The target was ribonuclease VapC41 from Planctomycetia.

Target sequence: MHLPYVNLWLALIFDTHFHHSSAKEWFDNVAAGTCNFCRMTQQGFFRLVTNPSVLNDETLTLREAWDTWDRMLSDPRIGFVGEPENIESQWRNFTERDSFSNKVWSDAYLAALAKAADMELVTFDRSFAQYEGLNCNILS

Starting minibinder sequence: SYLRRALRVFQNLLEKLKRRARASGDPAMGRAAARIEELARQAQEALDNGDYERASEVLIEIGRVGERFDSDIADALEFFFILS

Predicted complex (target, then binder):
Amino acid sequence: MHLPYVNLWLALIFDTHFHHSSAKEWFDNVAAGTCNFCRMTQQGFFRLVTNPSVLNDETLTLREAWDTWDRMLSDPRIGFVGEPENIESQWRNFTERDSFSNKVWSDAYLAALAKAADMELVTFDRSFAQYEGLNCNILS
Amino acid sequence: SYLRRALRVFQNLLEKLKRRARASGDPAMGRAAARIEELARQAQEALDNGDYERASEVLIEIGRVGERFDSDIADALEFFFILS
Repeated sequence: MHLPYVNLWLALIFDTHFHHSSAKEWFDNVAAGTCNFCRMTQQGFFRLVTNPSVLNDETLTLREAWDTWDRMLSDPRIGFVGEPENIESQWRNFTERDSFSNKVWSDAYLAALAKAADMELVTFDRSFAQYEGLNCNILS
Repeated sequence: SYLRRALRVFQNLLEKLKRRARASGDPAMGRAAARIEELARQAQEALDNGDYERASEVLIEIGRVGERFDSDIADALEFFFILS
């Protein structure tokens, strides 16, 4: 069971993305029903594909974003995972430290979801290696 | 190129940030805008010299300096770059 970070989904979907070939090679080998969005990665995907400051002429309308979502979920490899009931304890485990950060919360939440649901987090971002006990596949 | 697209996006966002810094009078935002302006020149120079590793590092730094002041800068950083 795999939980891709939002940037892997973007790399997969936009064939002009620098990491498209790496994302596609990985995705070609996943089994049916094993590659999941969660609510956080769905929201991140929607936010980015509808931002005209980033995408200009490629920006999706809200309706187009939902159409793209429906097309993605029609792929038998792609699914959706709900939030595990024990996620807060795992999220606390990853963030209960003496340091200052207002940016750790989102990444640590995704790591906690993956850990609590016994899923492999898949990303290009090596910063996810910091989460002890996380099953993480960092693509290059 | 992908990196030149990222630079153009950050340059447009820099102009927005400059206007907001002037309107707000926030000195931290003004310093961030000045830093980003210098970094944008460095990224353009790196790209012109074919130094794509350097350009990528500089563009990531633009995003890191600006992201707390503008969520569009944070979105651009997240979209274009995979941090390591």

All structures and binding effects described here were model predictions, and experiments might show otherwise.

## Design 1: R64K

The edit R64K replaced an arginine in helix 3 of the binder that only grazed target K103. The predicted affinity about equalled that of the starting design, which was retained. The lysine made no steady target contact, and binder I82 lost its packing against target D125. Exchanging one positive side chain for another at so marginal a position probably mattered little.

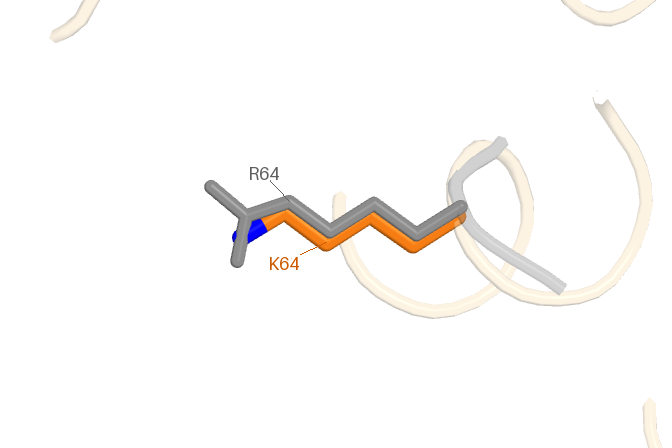
R64K, with the old side chain in gray and the new in orange; target residues, blue in close-ups, were too distant to be drawn here. In every panel, a dashed line is a polar contact in that particular model; the text counts only contacts that most of the models share.

## Design 2: E67N/D75G

This design removed two acidic side chains. In helix 3, E67 had formed a salt bridge with target K103; in helix 4, D75 had formed one with target R47, lain against L48 and hydrogen-bonded to N51. Benchmarked against the starting design, the variant ranked far lower for predicted binding. It could not be placed confidently on the target. Lost charge pairing and glycine's tendency to loosen helices were both plausible causes.

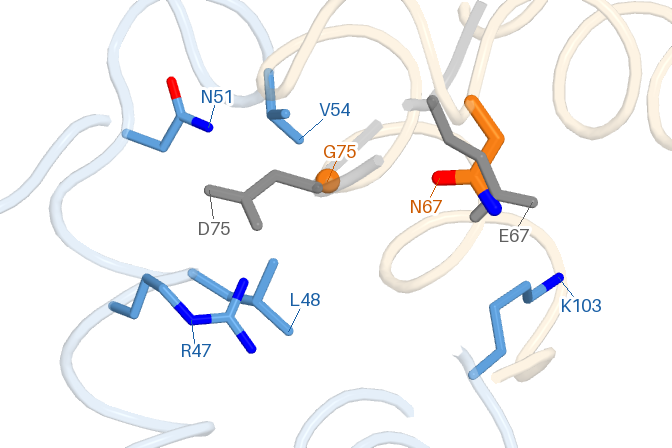
D75G and E67N, with target R47, L48, N51, V54 and K103.

## Design 3: A76S/F80N

A76S/F80N altered two helix 4 residues, each in light contact with target V54. Swapping in the pair was predicted to leave a weaker binder than the starting design. No reliable binding geometry emerged. Polar side chains may have suited the surroundings of this valine poorly, although the two edits could not be judged separately.

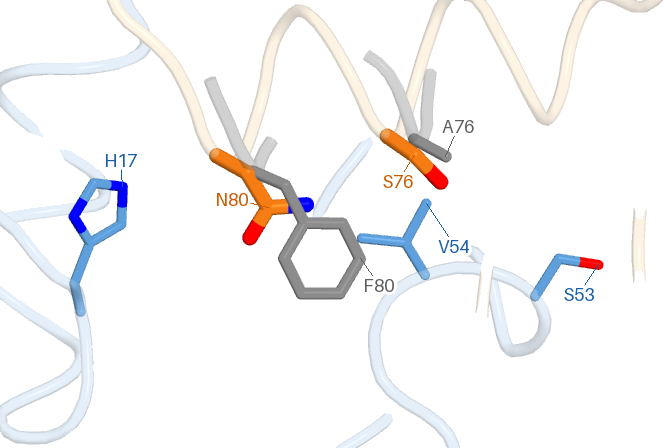
F80N and A76S, with target H17, S53 and V54.

## Design 4: V9N/E67N

Asparagine replaced both V9 in helix 1, which had rested against target V54, and E67, the partner of target K103. Computed affinity went down relative to the starting design, and the binder's placement was uncertain. Giving up a hydrophobic contact, a salt bridge or both could have accounted for the decline.

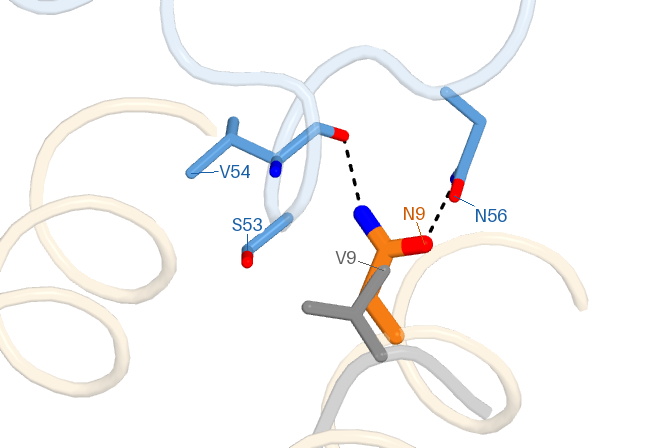
V9N, with target S53, V54 and N56.

## Design 5: Y2T/D72T

Threonine was introduced at two sites. Y2, in helix 1, had lain against target H17 and F18 and hydrogen-bonded to H17, while D72, in helix 4, had hydrogen-bonded to target N51 and S53. As a result of these edits, much of the predicted affinity was lost. The model settled on no convincing complex. Threonine was probably a poor substitute for the reach of the ring, the hydrogen bonding of the carboxylate, or both.

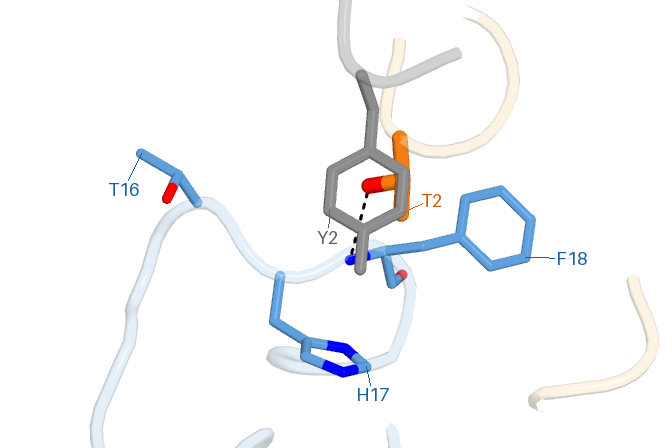
Y2T, with target T16, H17 and F18.

## Design 6: L13M

L13M changed a helix 1 leucine that brushed target S53. The verdict on predicted binding was neutral, and the starting design remained the best design so far. Methionine packed more fully against S53, but a nonpolar contact with a small polar residue apparently offered little.

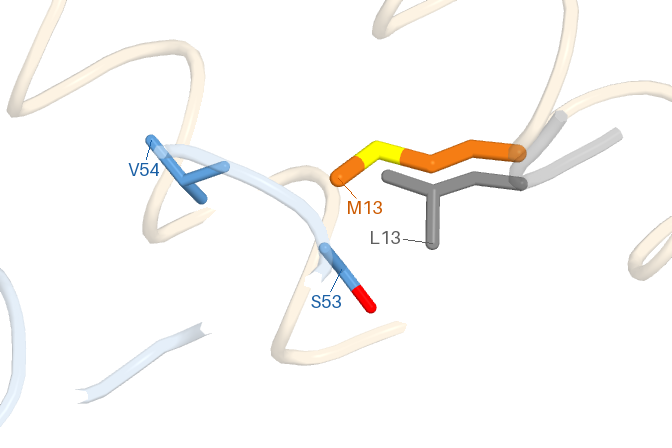
L13M, with target S53 and V54.

## Design 7: K16R/I82N

K16R/I82N altered a helix 1 lysine without a steady target contact and a loop isoleucine that had sat against target N7, H19, F124 and D125. The predicted affinity conferred by the pair exceeded that of the starting design, and both edits were carried forward. Binder R16 just reached target S53, while N82 stayed against target N7 and F124 and formed a hydrogen bond to H19. An amide may have suited this largely polar site better than isoleucine, though neither edit was tested alone.

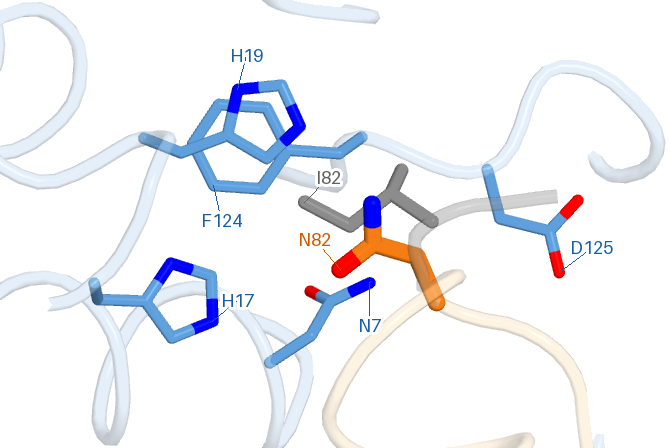
I82N, with target N7, H17, H19, F124 and D125.

## Design 8: D75A

D75A truncated the aspartate that engaged target R47, L48 and N51. Compared with the best design so far, the variant ranked far lower for predicted binding. Alanine made only glancing contacts with target L48, N51 and V54. Binder E78 also lost its salt bridge to target R47, although E67 gained packing against target K103. This single edit suggested that the D75 carboxylate anchored helix 4 through its salt bridge and hydrogen bond.

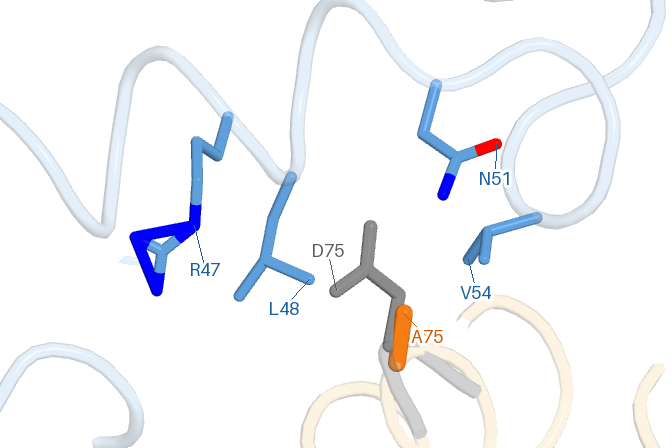
D75A, with target R47, L48, N51 and V54.

## Design 9: D75K/E78R

D75K/E78R reversed the charges of two helix 4 residues, both of which had paired with target R47 and lain against L48. Introducing these edits was predicted to give a far weaker binder than the best design so far. No dependable arrangement of the complex was found. Positive side chains facing the target's arginine would presumably have turned attraction into repulsion.

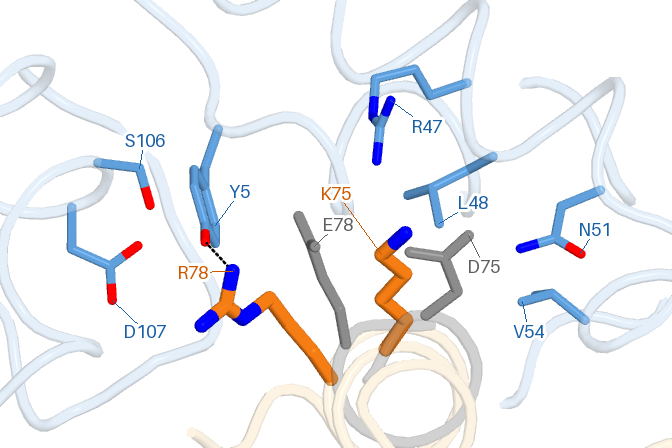
E78R and D75K, with target Y5, R47, L48, N51, V54, S106 and D107.

## Design 10: Y2I/E67L

Aliphatic residues replaced Y2, which contacted target H17 and F18, and E67, which formed a salt bridge with target K103. Modelled affinity fell below that of the best design so far. Binder I2 kept contact with F18 but not H17, and L67 lay against K103 without pairing with its charge. Elsewhere, binder R5 gained a hydrogen bond to the backbone of target L55, and binder R64 no longer sat near the like charge of K103. These changes apparently did not offset the lost polar interactions.

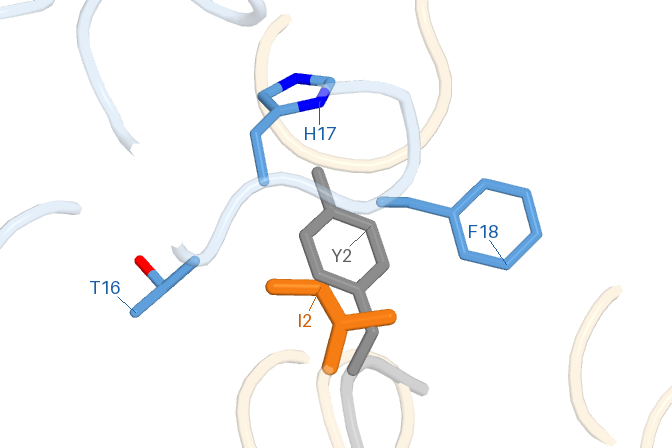
Y2I, with target T16, H17 and F18.

## Design 11: Y2Q/D75N

Amides took the place of Y2, beside target H17 and F18, and of D75, beside target R47, L48 and N51. The result was a large loss of predicted affinity against the best design so far, with no trustworthy bound structure. Asparagine preserved the size of aspartate but not its charge, which hinted that the charge mattered, although removal of the tyrosine ring could also have contributed.

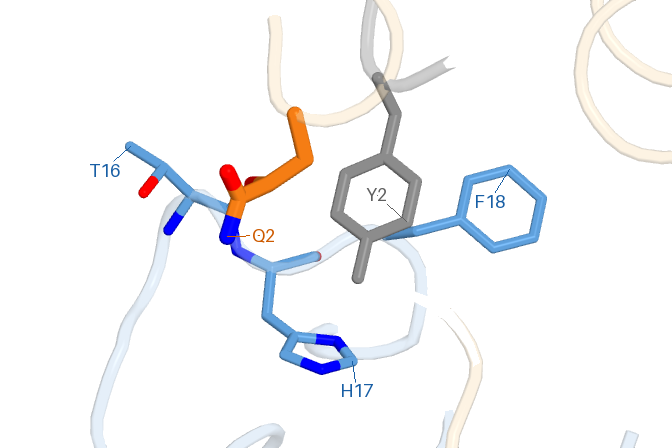
Y2Q, with target T16, H17 and F18.

## Design 12: Y2I/D72E

Y2I again removed the ring next to target H17 and F18, while D72E lengthened the acid that hydrogen-bonded to target N51 and S53. The computed binding verdict was strongly unfavorable relative to the best design so far, and the binding mode was unresolved. Since Y2I had accompanied a smaller decline in design 10, the extra methylene at position 72 may have displaced the carboxylate from its partners.

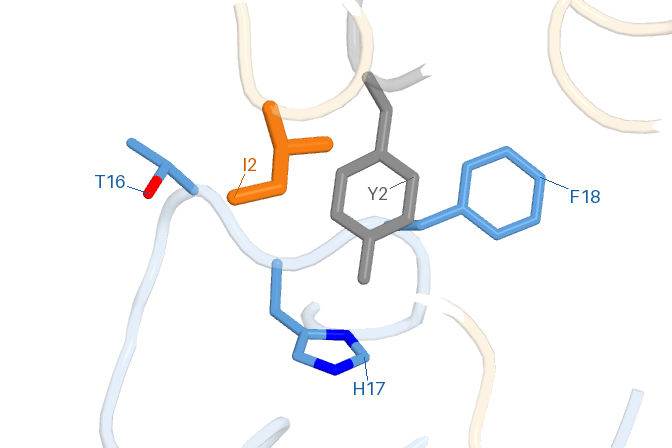
Y2I, shown beside target T16, H17 and F18.

## Design 13: A40I/E78I

Isoleucine replaced A40 in helix 2, which had no steady target contact, and E78, which paired with target R47 and lay against L48. The affinity predicted for this pair surpassed that of the best design so far, and both edits were kept. Binder I40 likewise lacked a steady contact, and I78 only skimmed target V6, N7, L10 and R47. These contacts did not readily explain the gain. With binder D75 still paired to R47, a nonpolar residue may have suited the neighborhood of V6 and L10, or I40 may have influenced the binder's fold.

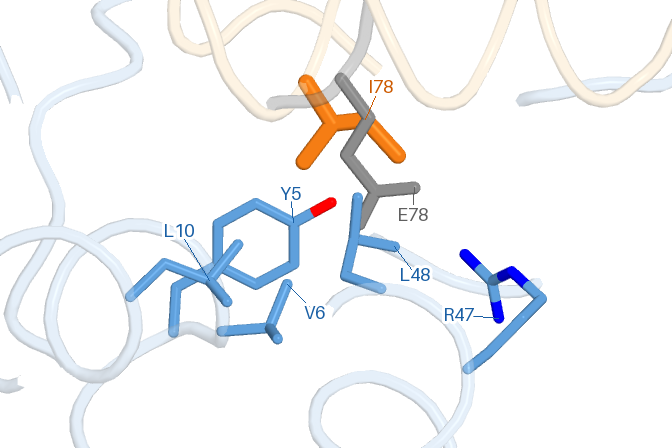
E78I, with target Y5, V6, L10, R47 and L48.

## Design 14: L13Y/D75E

L13Y enlarged the residue that brushed target S53, and D75E extended the acid contacting target R47, L48 and N51. Set against the best design so far, the variant ranked far lower for predicted binding. Its position on the target could not be established. Because the charge was preserved, side-chain length may also have mattered at position 75, though the bulky tyrosine was another possible cause.

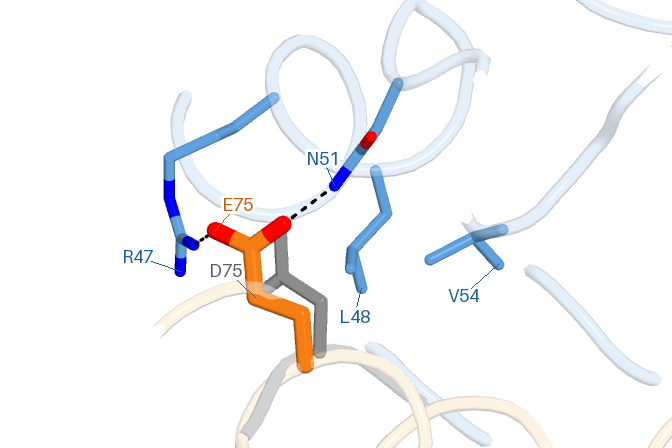
D75E, with target R47, L48, N51 and V54.

## Design 15: F79Y

F79Y added a hydroxyl to a helix 4 residue that nestled among target L10, F14, H17, V54 and L55 and made a backbone hydrogen bond with H17. Swapping in tyrosine was predicted to produce a stronger binder than the best design so far, and the edit was adopted. Y79 retained these contacts except that with F14. The hydroxyl may have suited a partly polar edge of the site, but no new hydrogen bond appeared to explain the improvement.

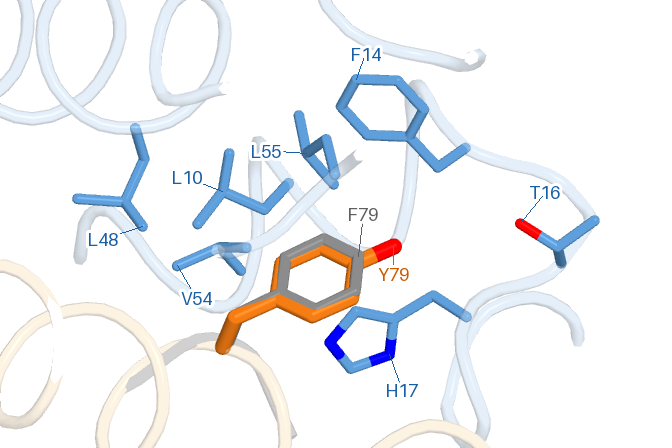
F79Y, with target L10, F14, T16, H17, L48, V54 and L55.

## Design 16: F80V

F80V shrank a helix 4 residue that only lightly touched target V54. Computed affinity dropped far below that of the best design so far, and the edit was discarded. Valine made no steady target contact, and binder N82 lost its hydrogen bond to target H19. Meanwhile, binder Y2 gained a hydrogen bond to target H17, I78 packed against target L48, and R64 was no longer close to target K103. The direct contacts hardly explained so large a loss; phenylalanine may have supported the binder's own packing, or valine may have weakened the helix.

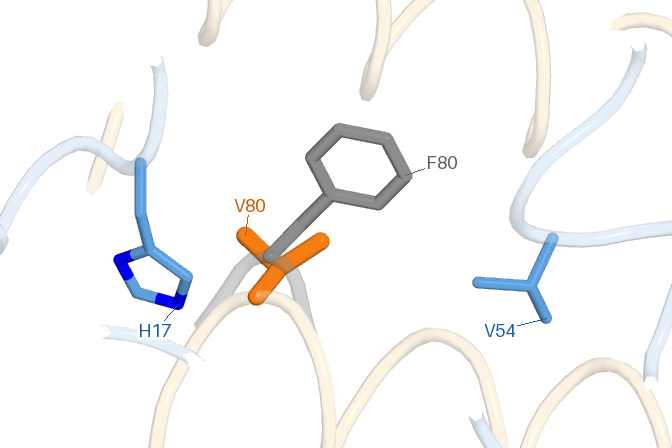
F80V, with target H17 and V54.

## The final design and the target's preferences

The best design overall was design 15, which carried K16R/A40I/E78I/F79Y/I82N. It ranked far above the starting design for predicted binding, and its interface was modelled with confidence.

Final sequence: SYLRRALRVFQNLLERLKRRARASGDPAMGRAAARIEELIRQAQEALDNGDYERASEVLIEIGRVGERFDSDIADALIYFFNLS

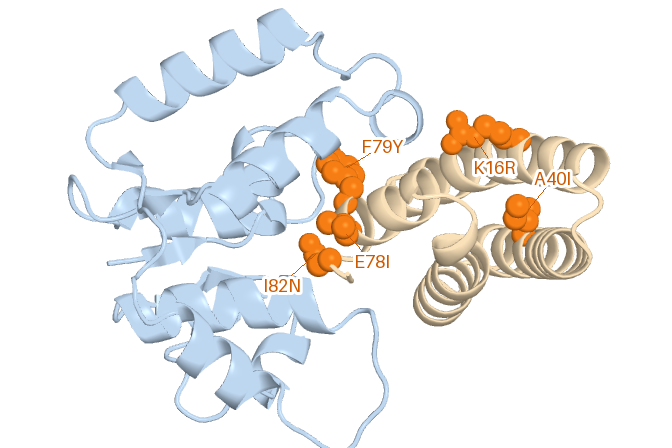
The final complex, with the target in pale blue, the binder in pale orange and the side chains that differed from the start as orange spheres.

The predictions favored an interface built on binder helix 4. The clearest preferences were for aspartate at position 75, facing target R47 and N51, tyrosine at 79, among target L10, H17, V54 and L55, and phenylalanine at 80. Paired edits gave less direct support to aspartate at 72, facing target N51 and S53, tyrosine at 2, against target H17 and F18, isoleucine at 78, and asparagine at 82, hydrogen-bonded to target H19. Around these, binder V9 covered target V54, binder R5 and E67 formed salt bridges with target E58 and K103 respectively, and binder S84 hydrogen-bonded to target D107.

The predictions disfavored every design that replaced Y2, E67, D72, D75 or F80, including those that exchanged aspartate for glutamate. They favored keeping short acids opposite the target's polar anchors and aromatic rings along its nonpolar surface, even where a ring's direct contact appeared slight.